A binder at this site on bacterial dephospho-CoA kinase faces a mixed surface. Leucine and aromatic side chains, which favor being shielded from water, lie among charged and polar groups that are costly to bury without a partner. The binder here is a 115-residue nanobody, numbered sequentially along its chain rather than by an antibody scheme. Every structure and binding effect described is computed, and none has been measured.

Target sequence: MLNVGLTGGIACGKSTVAGMFVKNGAHLIDFDRLAHEIQEPGKPAWQEVVKIFGKEILSPDGGIDRVKLGNIVFTDKEKLTKLNRIVHPLIYKEWLARQEKISQKDNHAIILADVPLLFEGRMQHLFDLTILVLIAPEEQIRRLMARNHISRGDAEQRLKSQMPIDEKNALADIVIDNKNGISETEKTVKQVWRELLMREKQKQ

Starting nanobody: QVQLQESGGGLVQPGGSLRLSCAASGSISSFLYIGWYRQPPGKQREWVATIFQDGLKIYADSVKGRFAISRDNAKNTVYLQMNDLKPEDTAVYYCNANGRRTNSWGQGTQVTVSS

The predicted pose of the binder on its target:
């Protein structure tokens, strides 16, 4: 079994690359989805988040209003740290439980964890290796402006809110440059997939 | 290749305590995480507890507050302190160490909680 962390810069096409790996045989665990699931109303993480951040972050249905919570933690690193201390252990618990279930059915499984902000959260040591999906910063800006209907200045600020791409590139074990369209990216993913199979075999 | 050997299992009464040990044949400081798993009679193996390289510890809900995972890097050993044992804790307990080049399992140690 091989544990792979997948991440990407904003607007880099990480979900497309994840889909290509799944098509080749990877088992996907979506950390963002896990984070939402563990924070559903009444669950332990929901209770702790409400205790720390107050009921004003709730929607009328009792769910956490992700926009309100996001606005609070985006501007306050100490509150972001408190939120992560609640959420990360529960994500890891679910991740380990799912790994065990997968490995019982496929002991040579390649498990791809889709982790937003993997390097910013310093989560790289959880994985056997990490894959970074990137594109040129100018293309990130262009895609953000088009997708989110925002100014170039706003798109640039969003990129600056994340770890610089050069720093991520130095930390990643494998880099997939998604600059040349889907066909070229599929070829690269197939080559990386063969490397993953070899590393899983060596780990055994 | 690192080998793992569990010890400390046995028969214990409900409410009793046991300490399991997982001795490694080499350094444990390089593993990304080390965990305990258990296989109850007639059931699939289930995750129990994990200690990460940075010292983070996490537990299954069924054992939280009763079990404590720890490690001693100098002795290359991981421990599972099991307190307030219940009949449902009866299982074969396995140690697993997960590193970049190794995924090692021990042979298992039997824990039986019976009156």
């Amino acid at each position: 079994m091989l544990n792979v962390g997948l991440t990407g810069g904003i607007a880099c096409g990480k979900s497309t690359v994840a889909g290509m790996f799944v098509k080749n045989g990877a088992h996907l665990i979506d950390f963002d989805r896990l984070a939402h699931e563990i924070q559903e109303p009444g669950k332990p993480a929901w209770q702790e988040v409400v205790k720390i951040f107050g009921k004003e972050i709730l929607s009328p249905d009792g769910g956490i209003d992700r926009v309100k919570l996001g606005n609070i933690v985006f501007t306050d690193k100490e509150k972001l740290t408190k939120l992560n201390r609640i959420v990360h252990p529960l994500i890891y618990k679910e991740w380990l439980a799912r790994q065990e279930k997968i490995s019982q059915k496929d002991n040579h499984a390649i498990i791809l964890a889709d982790v937003p902000l993997l390097f910013e959260g310093r989560m790289q040591h959880l994985f056997d290796l990490t894959i970074l999906v990137l594109i040129a910063p100018e293309e990130q800006i262009r895609r953000l402006m088009a997708r989110n209907h925002i100014s170039r200045g706003d798109a640039e600020q969003r990129l600056k809110s994340q770890m610089p791409i050069d720093e991520k590139n130095a930390l990643a074990d494998i880099v997939i440059d998604n600059k040349n369209g889907i066909s070229e990216t599929e070829k690269t993913v197939k080559q990386v997939w063969r490397e993953l199979l070899m590393r899983e075999k060596q780990k055994q | 290749q690192v080998q793992l050997q569990e010890s400390g299992g046995g028969l214990v009464q409900p409410g009793g305590s046991l300490r399991l040990s997982c001795a490694a044949s080499g350094s444990i400081s390089s593993f990304l995480y080390i965990g305990w798993y258990r296989q109850p009679p007639g059931k699939q193996r289930e995750w129990v507890a994990t200690i990460f390289q940075d010292g983070l510890k996490i537990y299954a809900d069924s054992v939280k507050g009763r079990f404590a995972i720890s490690r001693d890097n100098a002795k290359n050993t991981v421990y599972l302190q099991m307190n307030d044992l219940k009949p449902e804790d009866t299982a074969v307990y396995y140690c697993n160490a997960n590193g970049r080049r190794t995924n090692s399992w021990g042979q298992g140690t039997q824990v039986t909680v019976s009156s």

At the start, the nanobody's CDR2 and framework Trp47 cover a helical stretch of the target from Pro89 to Leu96, with CDR1 alongside. Framework Arg45 and Asp61 form salt bridges with the target's Glu100 and Lys93, and CDR3 reaches toward the target's Asp128 and Lys203. Each mutant adds one mutation to the running best and is compared with it.

## Leu56 in CDR2

What does Leu56Tyr do to the starting design? Predicted affinity falls sharply. The nanobody's leucine rests against the target's Tyr92, whereas the tyrosine mutant has no reliable modelled placement. A longer, rigid ring may fit poorly in this spot, though there are no new contacts to confirm that.

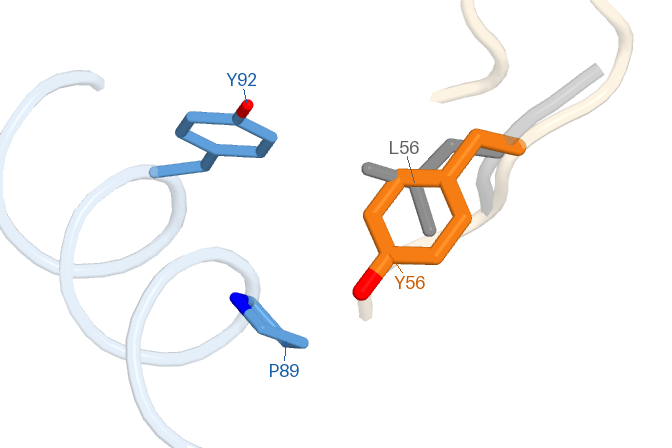
Leu56Tyr near the target's Pro89 and Tyr92, with the old side chain in gray, the new one in orange and target residues in blue. Dashes in these pictures mark polar contacts in a single prediction; the text follows the consensus of the predictions, so the two can differ.

## Tyr33 in CDR1

How does Tyr33Trp fare? The modelled interaction gets much weaker. The nanobody's tyrosine does two jobs, lying against the target's Trp95 and Leu96 while hydrogen bonding to its Asn3 and Gln99. With tryptophan, the complex becomes uncertain. The indole is wider and carries its hydrogen-bond donor in a different place, so it probably cannot do both.

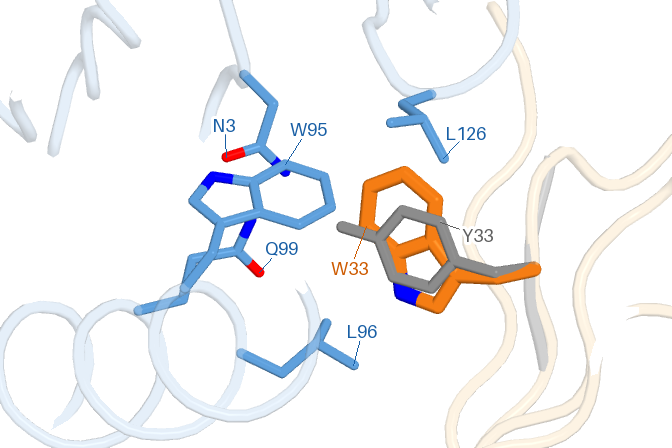
Tyr33Trp laid onto the earlier design's pose, beside the target's Asn3, Trp95, Leu96 and Gln99.

## Asn98 in CDR3

What follows from Asn98Glu? It is predicted to be very harmful. The nanobody's asparagine hydrogen bonds to the target's Lys203, and a salt bridge might seem a natural replacement, but no convincing complex emerges. The target's Asp128 is also nearby, so the longer, negative side chain may meet repulsion as well as attraction.

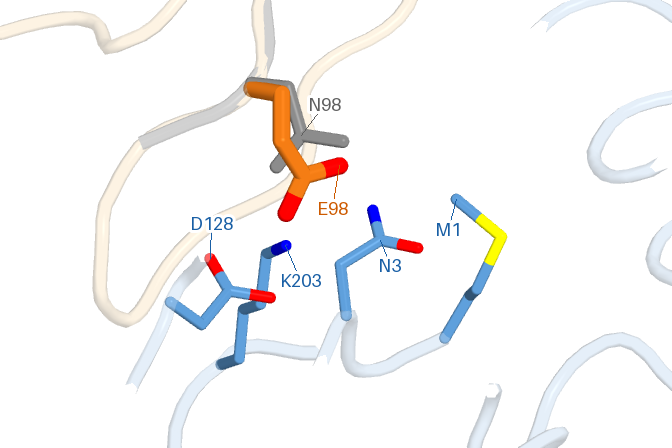
Asn98Glu placed on the earlier design's pose, with the target's Asn3, Asp128 and Lys203.

## Tyr59 in CDR2

Where does Tyr59Arg land? It comes out behind in the prediction. The nanobody's tyrosine only grazes the target's Lys93, yet the arginine mutant cannot be placed with confidence. So slight a contact explains little. The ring may support the nanobody's own structure, or the added positive charge may be unwelcome near that lysine.

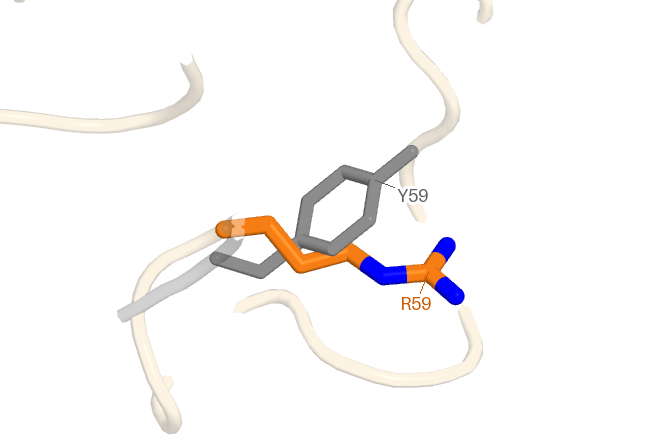
Tyr59Arg, with no target residue close enough to be drawn.

## Arginine at position 33

What is the effect of Tyr33Arg in CDR1? It is predicted to be harmless, with no clear gain, so the starting design remains the running best. Like tyrosine, arginine lies against the target's Trp95 and Leu96 and hydrogen bonds to Gln99. It trades the bond to Asn3 for one to the backbone of the target's Leu126. A long body with a polar tip therefore seems to matter more than an aromatic ring.

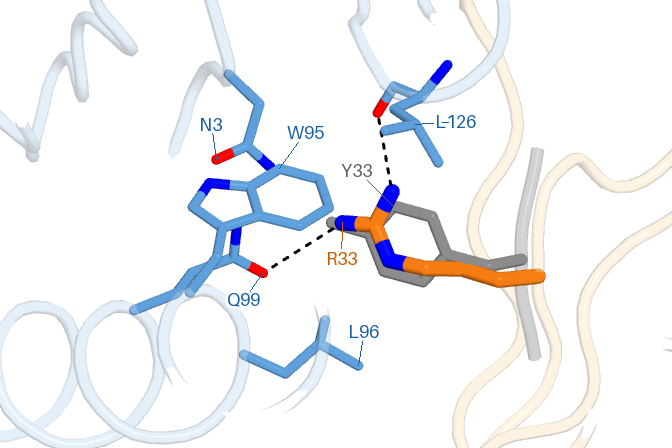
Tyr33Arg among the target's Asn3, Trp95, Leu96, Gln99 and Leu126.

## Methionine at position 33

And what about Tyr33Met? Predicted affinity drops a long way, and the mutant settles into no dependable pose. Methionine is long and flexible and could in principle cover the target's Trp95 and Leu96. However, it lacks the hydrogen-bond donor that tyrosine and arginine offer the target's Gln99, which is a plausible reason for the difference.

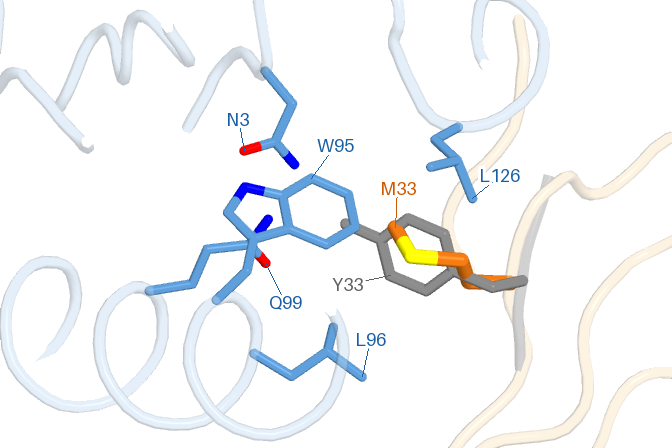
Tyr33Met overlaid on the earlier design's pose, near the target's Trp95, Leu96 and Gln99.

## Phenylalanine at position 59

Does Tyr59Phe in CDR2 change the prediction? It comes out about level, and the mutation is not kept. Phenylalanine brushes the target's Lys93 just as tyrosine does. The hydroxyl appears dispensable, which suggests that the trouble with arginine here comes from losing the ring or adding a charge.

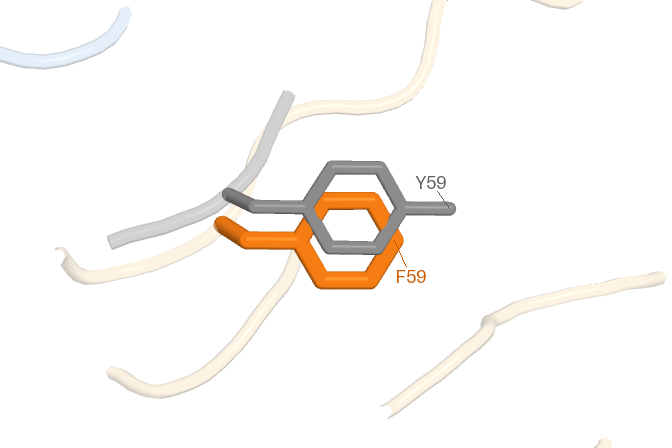
Tyr59Phe, shown without target residues because none lies near enough.

## Phenylalanine at position 33

How does the same substitution play out in CDR1, as Tyr33Phe? This mutant comes out far behind in the prediction, with no trustworthy binding arrangement. Phenylalanine retains the ring that meets the target's Trp95 and Leu96 and lacks only the hydroxyl that bonds to Asn3 and Gln99. This is the cleanest evidence that the position needs a polar tip.

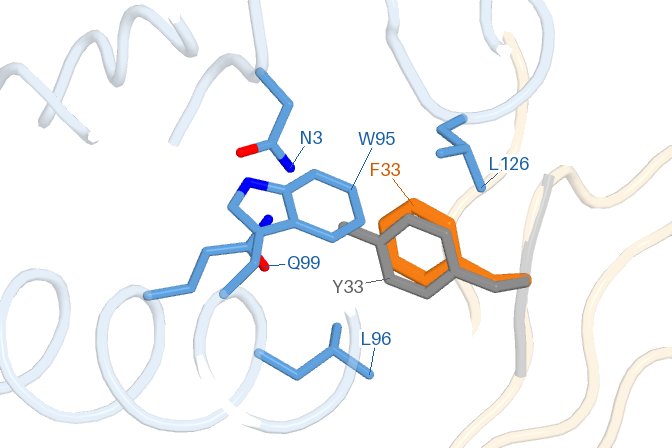
Tyr33Phe set onto the earlier design's pose, with the target's Asn3, Trp95, Leu96 and Gln99.

## Phe52 in CDR2

What happens with Phe52Trp? The modelled interaction becomes far weaker. The nanobody's phenylalanine sits against the target's Tyr92 and Leu126, while the tryptophan mutant's position on the target is uncertain. Both side chains are aromatic, so size is the likelier problem: the space may suit a single ring but not a fused pair.

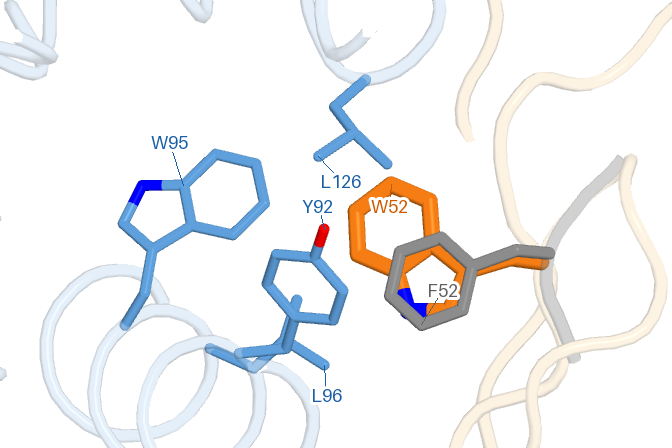
Phe52Trp beside the target's Tyr92, Trp95, Leu96 and Leu126.

## Asn103 in CDR3

What comes of Asn103Gly? It is predicted to do great harm. The nanobody's asparagine makes only glancing contact with the target's Lys203, too little to account for the loss of a credible pose. Glycine gives the backbone extra freedom, so it may loosen the loop that presents the nanobody's Asn98 and Arg100.

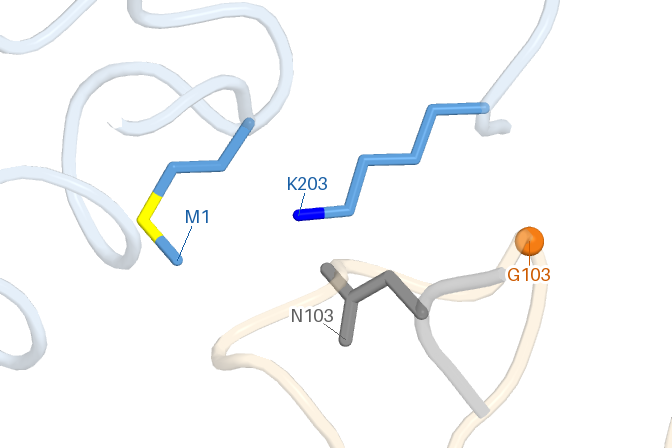
Asn103Gly superimposed on the earlier design's pose, near the target's Met1 and Lys203.

## Leu32 in CDR1

How does Leu32Thr compare? Predicted affinity rises, and this mutant becomes the running best. Leucine only skims the target's loop-side stretch from His125 to Asp128. Threonine settles against His125 and Leu126 and hydrogen bonds to the His125 backbone. A smaller side chain with a hydroxyl plausibly suits an edge where the target's backbone is exposed. The gain comes even though the nanobody's Asn98 loses its bond to the target's Lys203.

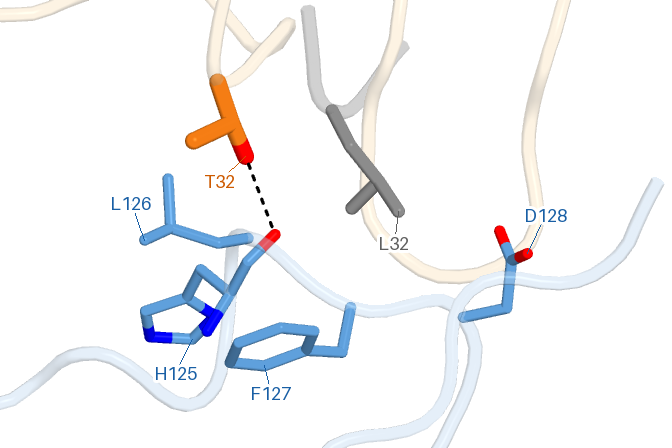
Leu32Thr next to the target's His125, Leu126, Phe127 and Asp128.

## Asparagine at position 33

With Thr32 in place, what does Tyr33Asn do? Predicted affinity falls. Tyrosine covers the target's Trp95 and Leu96, but asparagine keeps no consistent contact, probably because it is too short. The nanobody's Thr32 also loses its backbone bond to the target's His125. New hydrogen bonds from the nanobody's Arg45 and Asn98 to the target's Gln104 and Lys203 do not make up the difference. Polarity without reach seems insufficient here.

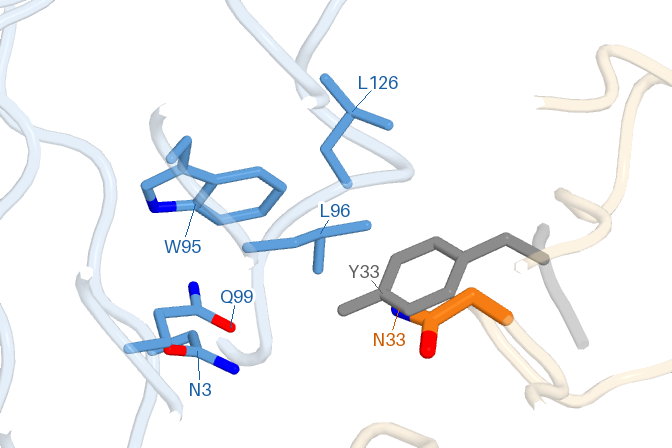
Tyr33Asn with the target's Asn3, Trp95, Leu96 and Gln99.

## Tyrosine at position 103

What does the prediction make of Asn103Tyr in CDR3? The modelled interaction gets stronger, and Tyr103 joins Thr32 in the running best. Where asparagine hardly reaches the target's Lys203, tyrosine lies against Met1, Lys203 and Gln204 and hydrogen bonds to Asn107. A broad ring probably suits the long carbon stretches of these residues at the target's two chain ends.

Elsewhere, the nanobody's Phe52 gains contact with the target's Leu96, and its Arg45 and Asn98 regain their bonds to Gln104 and Lys203. Thr32 lets go of the target's His125, so the benefit may reflect a resettling of the whole interface.

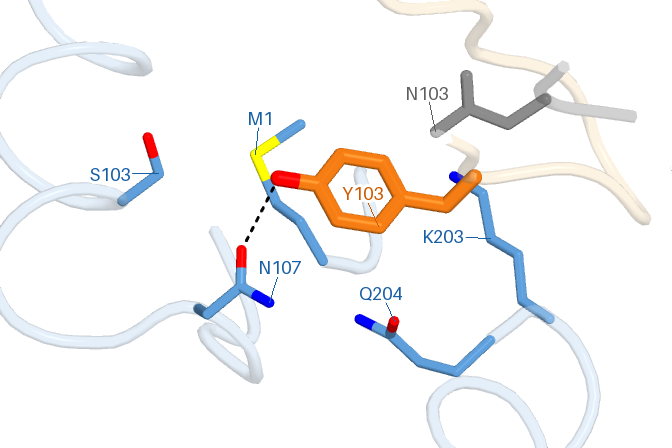
Asn103Tyr among the target's Met1, Asn107, Lys203 and Gln204.

## Lysine at position 98

How does Asn98Lys in CDR3 turn out? It is predicted to be harmful. Lysine gives up asparagine's hydrogen bond to the target's Lys203 and lies against Asp128 without forming a salt bridge. The nanobody's Thr32 recovers its hold on the target's His125, but Gly99 loses a backbone bond to Lys203, Arg45 its bond to Gln104, and Phe52 its contact with Leu96. Since glutamate also fares poorly, a short, neutral side chain seems best suited to a spot between opposite charges.

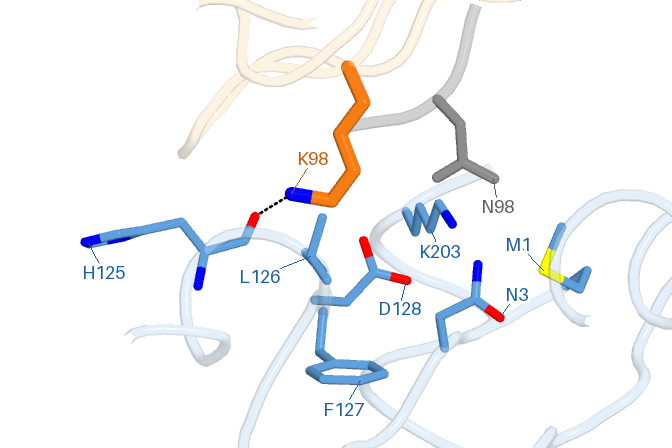
Asn98Lys near the target's Asp128 and Lys203.

## Arginine at position 103

What results from Tyr103Arg? The mutant comes out behind the running best in the prediction. Arginine still touches the target's Lys203, but it brings a like charge close and gives up tyrosine's contacts with Met1, Gln204 and Asn107. It hydrogen bonds to the target's Gln99, while the nanobody's Tyr33 loses its own bond to that residue. Asn98 and Phe52 also lose contacts, though Thr32 and Leu56 gain some. Charge repulsion and competition for Gln99 are both plausible causes.

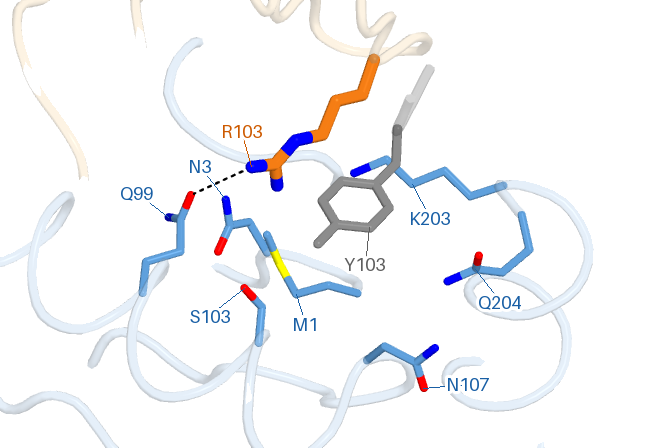
Tyr103Arg with the target's Met1, Gln99, Asn107, Lys203 and Gln204.

## Methionine at position 56

Does Leu56Met in CDR2 shift the balance? The modelled interaction gets weaker. Methionine keeps leucine's contact with the target's Tyr92 and adds Pro89, and the nanobody's Ile58 picks up the target's Leu96. Across the interface, however, the nanobody's Arg100 loses its salt bridge to the target's Asp173. That loss may outweigh the extra packing, although the contacts do not show how the two are linked. Both replacements tried here are longer than leucine, hinting that a compact side chain fits better.

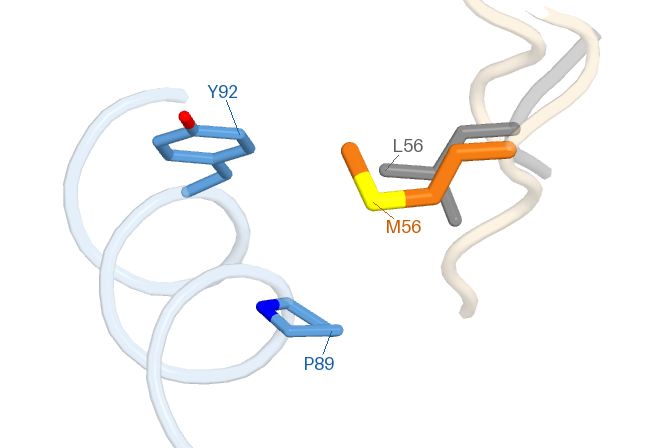
Leu56Met beside the target's Pro89 and Tyr92.

## Ile58 in CDR2

What difference does Ile58Val make? It is predicted to be helpful, and Val58 is carried into the running best alongside Thr32 and Tyr103. Isoleucine touches the target's Pro89, Tyr92 and Lys93, while valine, one carbon smaller, touches only Pro89. Its neighbors benefit, as the nanobody's Trp47 now reaches the target's Ala97 and Leu56 reaches Pro89. Trimming this side chain may let the surrounding surface sit closer to the helix.

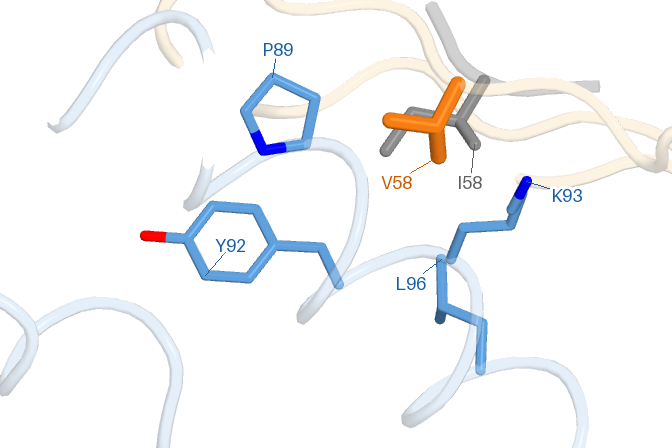
Ile58Val against the target's Pro89, Tyr92, Lys93 and Leu96.

## Arg100 in CDR3

How does Arg100Trp perform? Predicted affinity falls steeply, so the mutation is discarded. The nanobody's arginine lies against the target's Asp128, hydrogen bonds to its backbone and forms a salt bridge with Asp173. Tryptophan rests on Asp128 and Leu129 but makes neither polar interaction. Extra nonpolar surface appears to be a poor substitute for positive charge in this acidic patch.

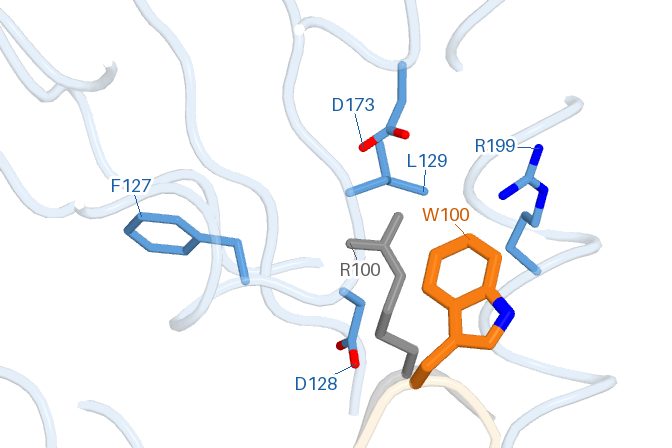
Arg100Trp near the target's Asp128, Leu129 and Asp173.

## What the target wants

The best design overall carries Leu32Thr, Asn103Tyr and Ile58Val. It comes out far ahead of the start in the prediction, with a confidently modelled interface.

Final nanobody: QVQLQESGGGLVQPGGSLRLSCAASGSISSFTYIGWYRQPPGKQREWVATIFQDGLKVYADSVKGRFAISRDNAKNTVYLQMNDLKPEDTAVYYCNANGRRTYSWGQGTQVTVSS

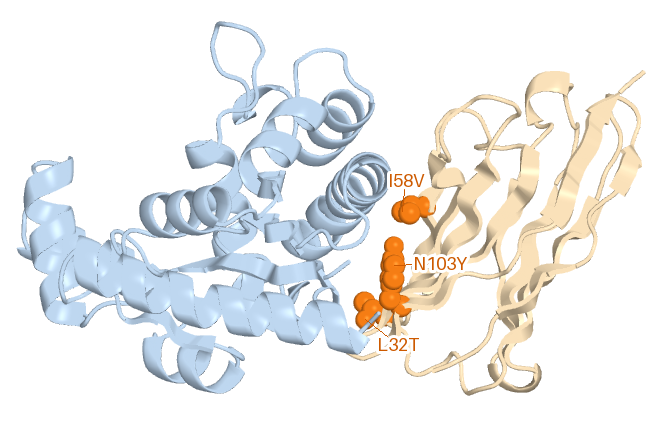
The final complex, with the target in pale blue, the nanobody in pale orange and the side chains that differ from the start as orange spheres.

At the center, the predictions favor a long side chain with a polar tip at nanobody position 33. Tyrosine, or arginine in the starting design, can cover the target's Trp95 and Leu96 while bonding to Gln99. Around it, they favor modestly sized nonpolar residues: the nanobody's Phe52, Leu56 and Val58 together meet the target's Pro89, Tyr92, Leu96 and Leu126. Framework Trp47 adds packing, and Arg45 and Asp61 keep their salt bridges, though no mutant tests those three.

Toward the edges, the predictions favor a small threonine at nanobody position 32, which ends up touching the target's Leu126 without its earlier hydrogen bond. In CDR3 they favor neutral Asn98 facing the target's Lys203, positive Arg100 facing Asp128 and Asp173, and a tyrosine ring at 103 against Met1, Lys203 and Gln204.

They disfavor longer or bulkier side chains at nanobody positions 52 and 56, a short, nonpolar or oversized one at 33, either charge at 98, arginine at 59 or 103, glycine at 103, and trading the charge at 100 for an aromatic ring.